# Side-chain replacements in a nanobody against a seven-in-absentia TRAF-like domain

The target is a seven-in-absentia protein TRAF-like domain-containing protein from seed plants (Spermatophyta), possibly represented here by a single domain.

Target sequence: MCKAIDWHCLPFSISQHDQVFNCFGRQFCLHFETFLLGTSPVYMAFLRFMGTEDEAREYSYSLEVGGNGRKLTWQGVPRSIQDSHQKVRDSQDGLIIHRNLALFFSGGERQELKLKVSGRIWKEQ

Starting nanobody, numbered sequentially rather than by an antibody scheme: DVQLVESGGGLVQPGGSLRLSCAASESNISLYYFAWYRQGPGEQRELVAVIFTGDIAAYADSVKGRFTISRDNAKNMVYLLMSNLRPEDTAVYYCNRDGEEPWGQGTQVTVSS

Folding the sequences together gives this model.
């Protein structure tokens, strides 16, 4: 079992932030991205795996984000880095945080968003 | 659609070095993930290295410590510096953006004495 470290985001814009973790002798990338889902701005946090899709199925991960008395949790299987980035994003296979909820977690009045995302990675049996 | 052109391959002796280049037809390469893959005769294409936004890199175990992926955003170029080459590194090397088609033609690297 590995834990992802705490992670923060900056003002809402089209941006991307990535972080690599070494777990189980393998590498995983935590992505944080912003985009419009229809007309709604969202953040998406998701884990990708440095290897094949078949190998990625051996793992699971969870992410959580919260603040101001609320918490949102996601659990899934990491996608292979070899998969199309656009298809992964279009499938919404990750933690989706609508902008209004992100503002709520950050205290509601901030000019700058600050989200603390934490999580863990484990192997399935 | 982006076009990717690999170059810099060639014949090299074991222990030698090569730098592969990937020219991207579109600008703003800093917004994308780029990866190098390789495929030997009769083998499946395997991931060698990837460079993420913020120039964070990750590597296959077989090349860690020997290969370095990098990019020059102003020139729309992605590079793979290969050092201490071994015969098992012999393959066609492909550059890829975001795990999507199209793939380039590749550049042949041959490591032999």
């Amino acid at each position: 079992m590995c834990k992802a470290i705490d992670w923060h985001c900056l003002p809402f814009s089209i941006s991307q932030h990535d972080q690599v973790f070494n777990c189980f002798g393998r590498q995983f990338c935590l992505h944080f991205e912003t985009f419009l889902l229809g007309t709604s701005p969202v953040y998406m946090a998701f884990l990708r795996f440095m290897g094949t899709e078949d190998e990625a199925r051996e793992y699971s991960y969870s992410l959580e984000v919260g603040g101001n008395g609320r918490k949102l949790t996601w659990q899934g299987v990491p996608r292979s880095i070899q998969d199309s980035h656009q298809k992964v994003r279009d499938s919404q296979d990750g933690l989706i945080i609508h902008r209004n909820l992100a503002l709520f977690f950050s205290g509601g009045e901030r000019q700058e968003l600050k989200l603390k995302v934490s999580g863990r990675i484990w192997k399935e049996q | 659609d982006v076009q990717l052109v690999e170059s810099g391959g060639g014949l090299v002796q074991p222990g030698g070095s090569l730098r592969l280049s990937c020219a991207a037809s579109e600008s703003n390469i800093s917004l994308y993930y780029f990866a190098w893959y390789r495929q030997g005769p009769g083998e499946q294409r395997e991931l060698v290295a990837v460079i993420f936004t913020g120039d964070i890199a990750a590597y296959a175990d077989s090349v860690k410590g020997r290969f370095t992926i990098s990019r020059d955003n102003a020139k729309n170029m992605v590079y793979l510096l290969m050092s201490n080459l071994r015969p098992e590194d012999t393959a066609v090397y492909y550059c890829n953006r975001d795990g999507e088609e199209p793939w380039g033609q590749g550049t042949q690297v041959t490591v032999s004495s």

All structures and binding outcomes are computed, reflecting a model's assessment of the interface rather than any measurement.

## CDR2 and the target's strands

The first variant carries A57Y in the nanobody's CDR2, and computed binding goes down relative to the starting design, which serves as the baseline. A57 only grazes target V20 and Q27, and with tyrosine the model cannot place the nanobody reliably. A large aromatic ring may be hard to accommodate here, although such sparse contacts do not establish a cause.

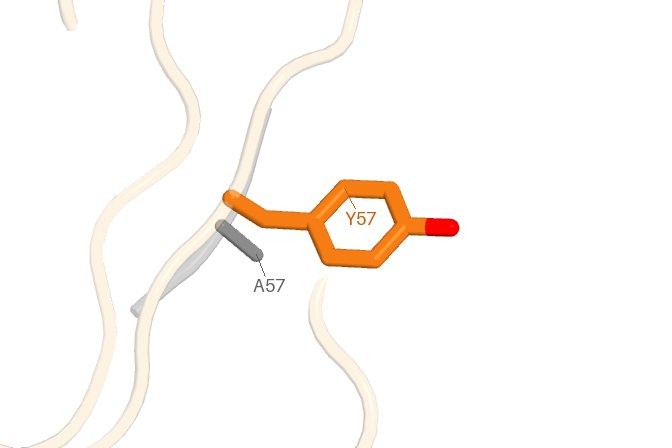
The A57Y replacement, with no target residue near enough to draw; close-ups show the old side chain in gray, the new one in orange and target residues in blue. In every panel, a dashed line is a polar contact in that particular model; the text counts only contacts that most of the models share.

With F52D, also in CDR2, the modelled interaction gets weaker. F52 rests against target D18, V20, C29 and H31 on the strands and I81 in a loop, whereas the aspartate variant has no dependable binding mode. The likely cost is twofold: a broad nonpolar surface disappears, and a negative charge arrives beside the target's own D18.

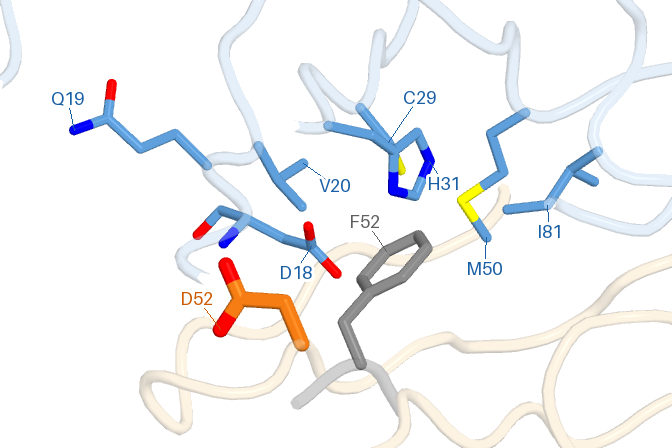
F52D among target D18, V20, C29, H31, M50 and I81.

The CDR2 replacement I56Y lowers computed binding. Isoleucine lies against target V20, a natural pairing of aliphatic side chains, but with tyrosine the nanobody's position becomes uncertain. The longer, flatter ring probably suits this small contact less well.

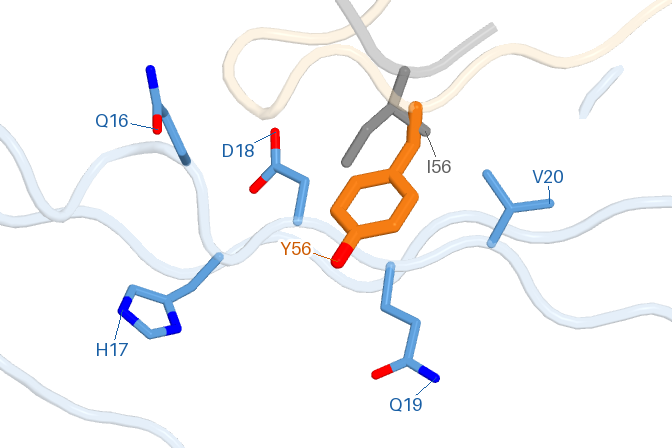
I56Y beside the target stretch from Q16 to V20.

## CDR3, Y33 and the region around target H85

E101D in CDR3 leaves computed binding essentially unchanged, and the baseline keeps its glutamate. Neither acid makes a persistent contact with the target, so shortening the side chain while preserving its charge plausibly matters little. Elsewhere, binder T53 loses its packing against target Q16, at no evident cost.

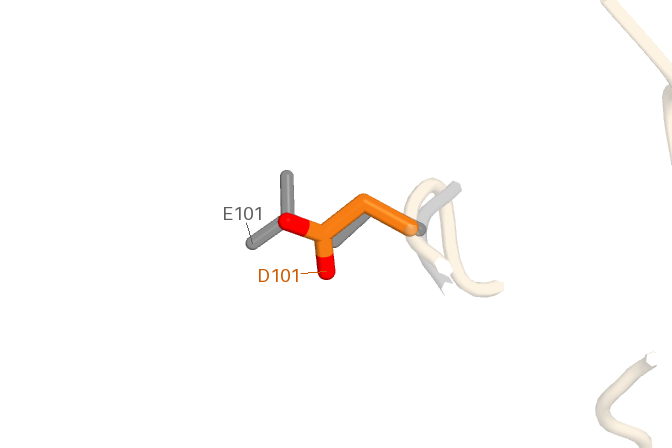
E101D, with no target residue close enough to appear.

At the neighbouring position, E100M weakens the modelled interaction. E100 leans on target S84 and hydrogen-bonds both to that serine and to the backbone of Q86. Methionine has similar reach but lacks the carboxylate that accepts these bonds, which may be why no convincing complex emerges.

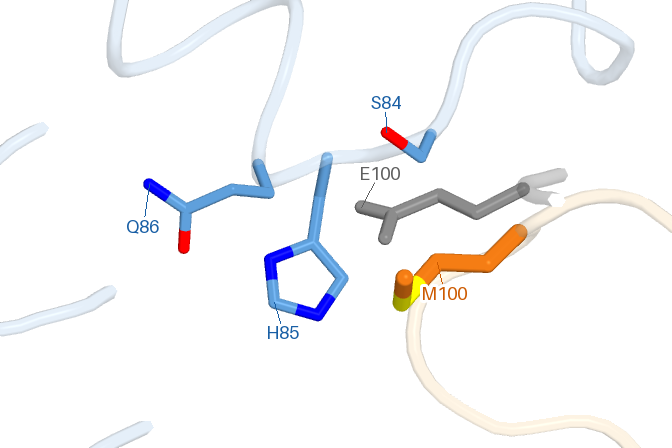
E100M near target S84, H85 and Q86.

Computed binding also falls with G99N. This CDR3 glycine just brushes target Q82, D83 and S84, and the asparagine variant cannot be docked with confidence. Glycine permits close approach and backbone angles that other residues adopt less easily, and either property could matter here.

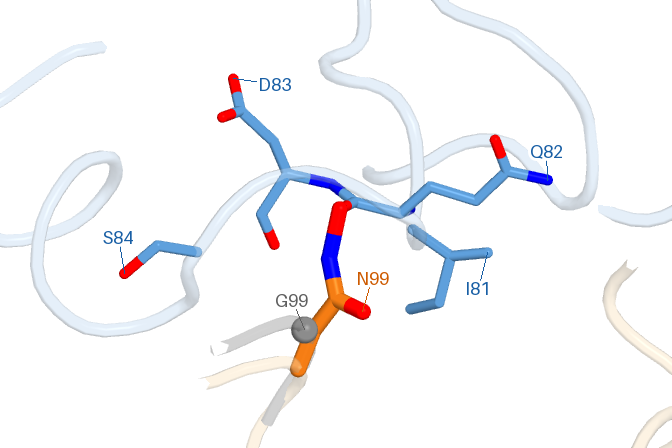
G99N alongside target I81, Q82, D83 and S84.

The next variant has Y33L in CDR1, and its modelled interaction is weaker than the baseline's. Y33 lies against target H31, I81 and H85, linking the strands to the helix, while leucine yields no trustworthy arrangement. Leucine stays hydrophobic but gives up the flat ring and the hydroxyl, both of which seem suited to a site flanked by histidines.

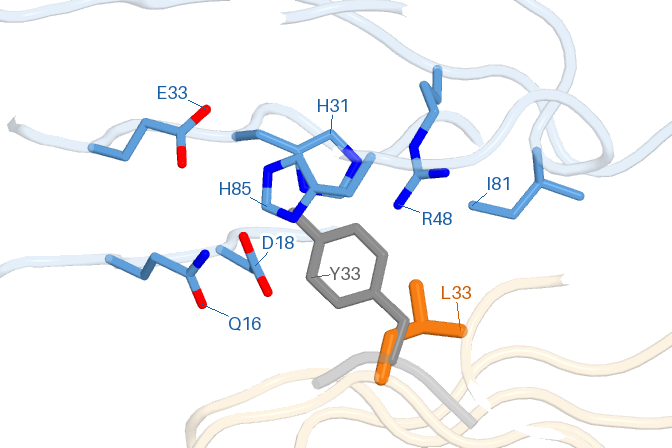
Y33L with target Q16, D18, H31, R48, I81 and H85 among the surrounding residues.

Back in CDR3, D98Y brings computed binding down. D98 sits against target H85, and the two share a backbone-to-backbone hydrogen bond. Tyrosine could in principle keep that bond, yet the model finds no reliable placement for it. Its bulk may displace the loop, or the lost negative charge may matter near target R48.

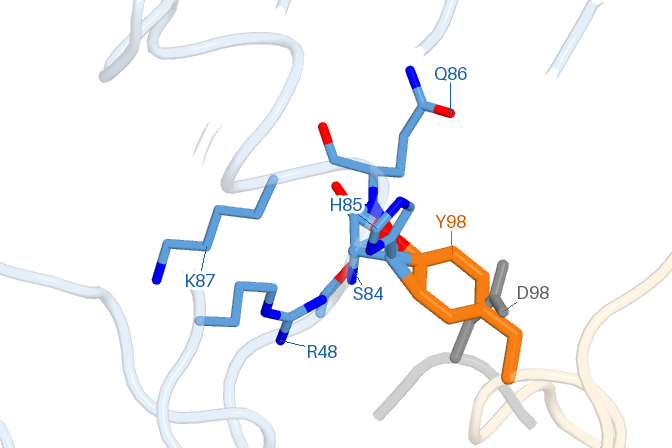
D98Y near target R48, S84, H85, Q86 and K87.

E100L makes the modelled interaction weaker. Leucine cannot reproduce the glutamate's hydrogen bonds to target S84 and the Q86 backbone, and the binding mode is again unresolved. Together with the methionine result, this suggests that nonpolar bulk is a poor substitute for a hydrogen-bond acceptor here. The starting design remains the baseline.

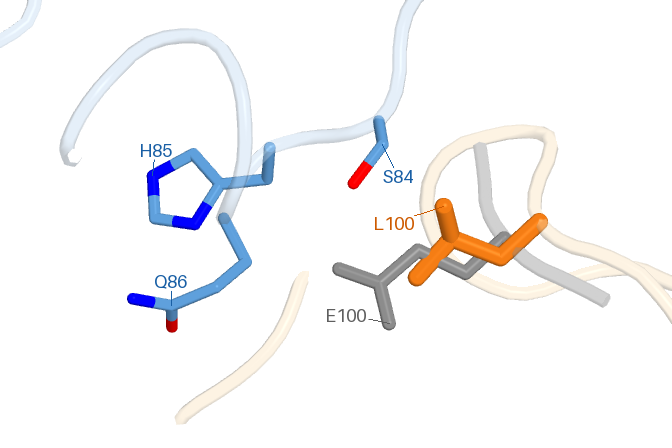
E100L laid onto the earlier design's pose, beside target S84, H85 and Q86.

## Glancing contacts in the three CDRs

With A57P in CDR2, computed binding rises sharply, and this variant becomes the baseline. Alanine grazes target V20 and Q27, and proline grazes only Q27, so direct contact does not account for the gain. The new interactions lie elsewhere: binder V50 packs against target I81, T53 packs against D18, and E100 hydrogen-bonds to the H85 backbone. Proline restricts the backbone without adding tyrosine's bulk, and may hold CDR2 in a shape that seats the whole nanobody better.

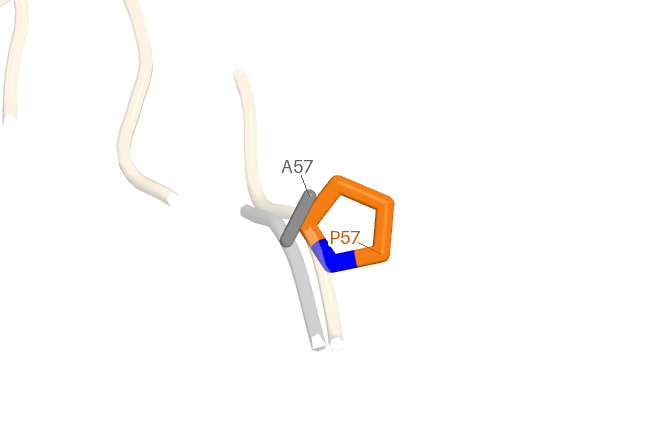
A57P, with no target residue within drawing distance.

On this proline-bearing baseline, G99Y makes the modelled interaction much weaker. The glycine now skims target I81 as well as Q82, D83 and S84, whereas tyrosine leaves the complex poorly defined. As with asparagine, the inference is that a side chain either crowds this target segment or disturbs the path of CDR3.

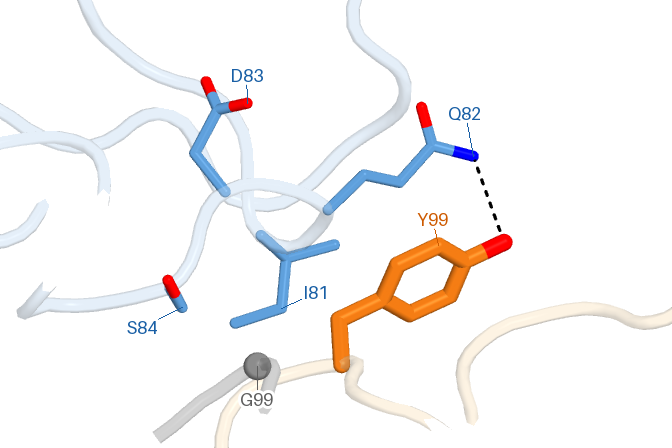
G99Y facing the target segment from I81 to S84.

L31R in CDR1 raises computed binding and is carried forward alongside A57P. Leucine and arginine both make only marginal contact with target Q16, so the contacts leave the improvement unexplained. A charged side chain may suit this peripheral position better than a hydrophobic one, but no new salt bridge or hydrogen bond is evident.

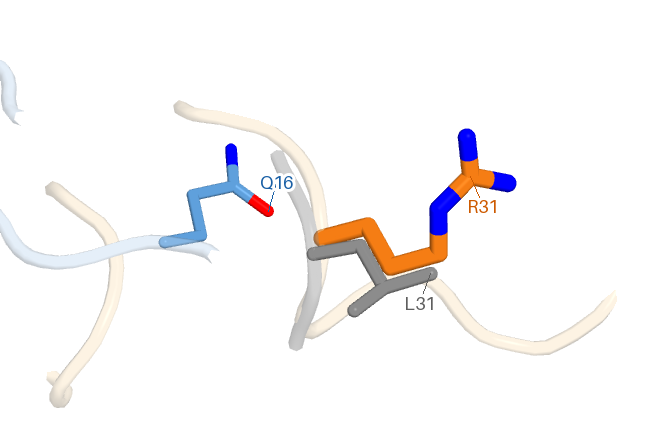
L31R next to target Q16.

## The patch around target M50 and the segment from I81 to H85

Introducing A58L into CDR2 causes a steep drop in computed binding. The alanine's methyl group rests on target M50, and with leucine no credible docking is obtained. Although leucine and methionine are chemically compatible, the space between the two proteins is probably too shallow for the larger side chain.

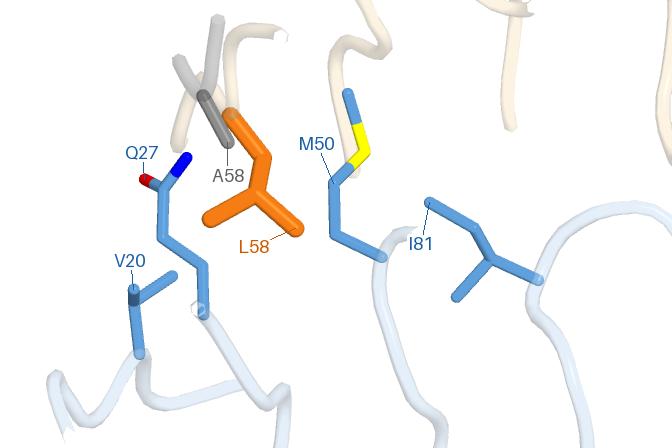
A58L among target V20, Q27, M50 and I81.

The modelled interaction is also far weaker with V50P. This CDR2 valine contacts target M50 and I81, and the proline variant cannot be positioned with any assurance. Position 50 normally lies in a β-strand of the nanobody fold, where proline would remove a backbone hydrogen-bond donor as well as alter the packing. The benefit of proline at 57 thus appears specific to that site.

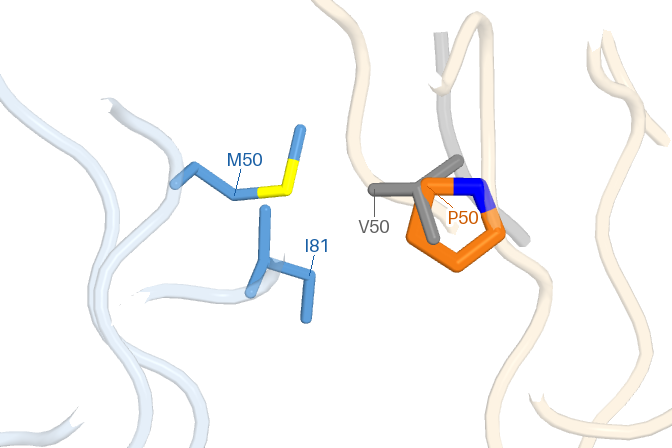
V50P opposite target M50 and I81.

G99T in CDR3 sends computed binding down substantially. The glycine's light contact with target I81 through S84 again gives way to an undetermined binding mode. Asparagine, tyrosine and now the fairly small threonine all fare poorly, which points to a need for glycine's minimal size or backbone freedom.

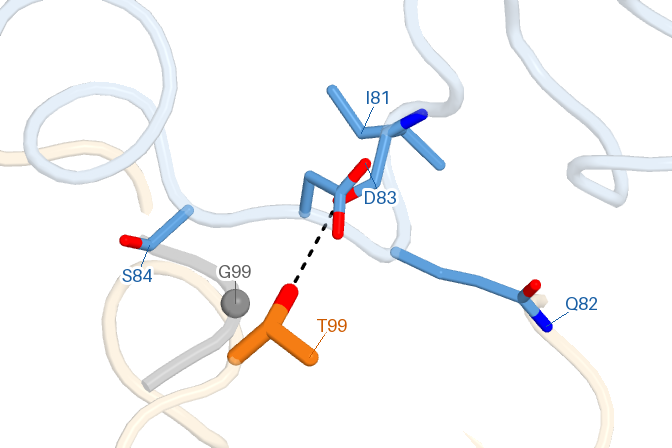
G99T beside target I81, Q82, D83 and S84.

With D98E in CDR3, the modelled interaction gets stronger, and the replacement joins A57P and L31R in the baseline. Aspartate packs against target H85 and bonds to it backbone to backbone. Glutamate instead forms a salt bridge with target R48, lies against S84, and hydrogen-bonds to the side chain and backbone of H85. The extra methylene appears to bring the charge within reach of R48, which the uncharged tyrosine could not pair with in this way.

Binder Y33 changes partners at the same time. It gives up hydrogen bonds to target R48 and the I81 backbone, along with its packing on I81, and now rests against D18 and hydrogen-bonds to D18 and H31. The predicted gain may therefore reflect this rearranged network as well as the salt bridge.

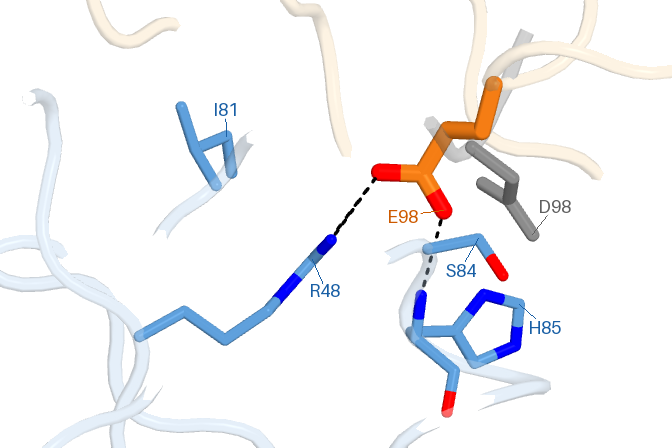
D98E with target R48, I81, S84 and H85.

A58T in CDR2 greatly reduces computed binding and is not kept. In the current baseline A58 fits against both target V20 and M50, while the threonine variant has no well-supported placement. Threonine is smaller than leucine and partly polar, yet both incur a large loss, suggesting that their shared excess of volume over alanine is the problem.

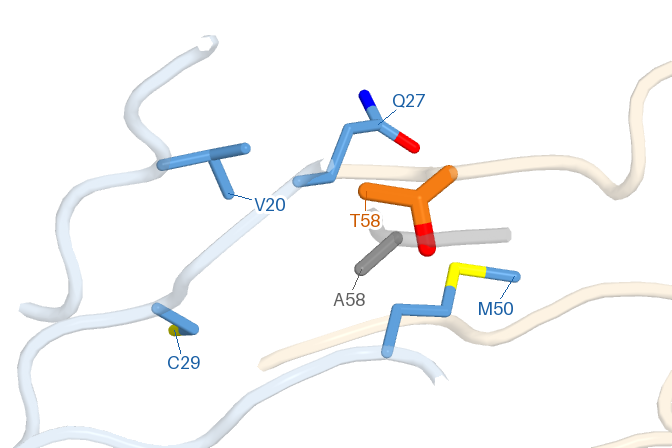
A58T near target V20, Q27, C29 and M50.

## The resulting interface

The best design overall combines L31R, A57P and D98E. Its computed binding is far stronger than that of the starting nanobody, although the predicted interface is only moderately confident.

Final sequence: DVQLVESGGGLVQPGGSLRLSCAASESNISRYYFAWYRQGPGEQRELVAVIFTGDIPAYADSVKGRFTISRDNAKNMVYLLMSNLRPEDTAVYYCNREGEEPWGQGTQVTVSS

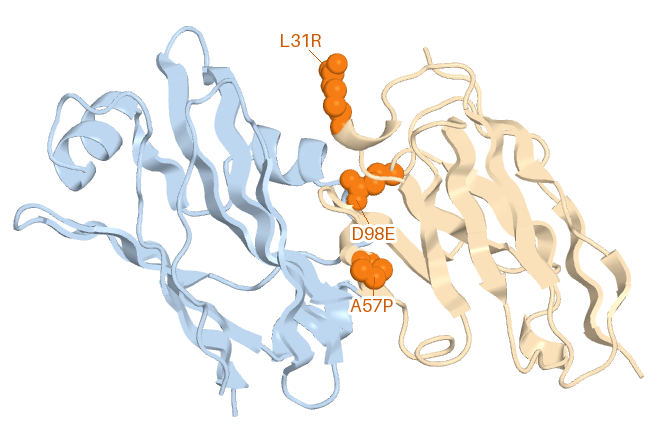
The whole final complex, with the target in pale blue, the binder in pale orange and the side chains that differ from the start as orange spheres.

On the target's strands and adjacent I81, the predictions favor a closely fitted, largely nonpolar surface. Binder F52 supplies an aromatic ring over target D18, V20, C29, H31 and I81. Around it, aliphatic side chains pair with nonpolar partners: binder I56 with target V20, V50 with M50, framework L47 with I81, and the small A58 with V20 and M50. Proline is favored at binder position 57, probably for loop shape, and arginine at 31, for reasons the contacts do not reveal.

The polar parts of the site favor well-placed hydrogen-bonding groups. Binder Y33 bonds to target D18 and H31 while lying against Q16 and H85, and glutamate at 98 reaches target R48 and H85. Other contacts are present but untested by replacement: binder T53 bonds to target D18, the Y59 backbone to Q27, and framework K64 to the G25 backbone, while D61 forms a salt bridge with R26. Binder E100 is not among the final design's main contacts, so its apparent importance rests on the starting design, and position 101 accepts either acid.

The predictions disfavor side chains larger than alanine at binder position 58, any of the tested departures from glycine at 99, and proline at 50. They also argue against tyrosine at 56, 57 or 98, aspartate in place of F52, leucine in place of Y33, and nonpolar residues at 100. Overall, they favor keeping the aromatic and small residues that fit this target closely, while refining loop shape and the reach of an acidic side chain toward target R48.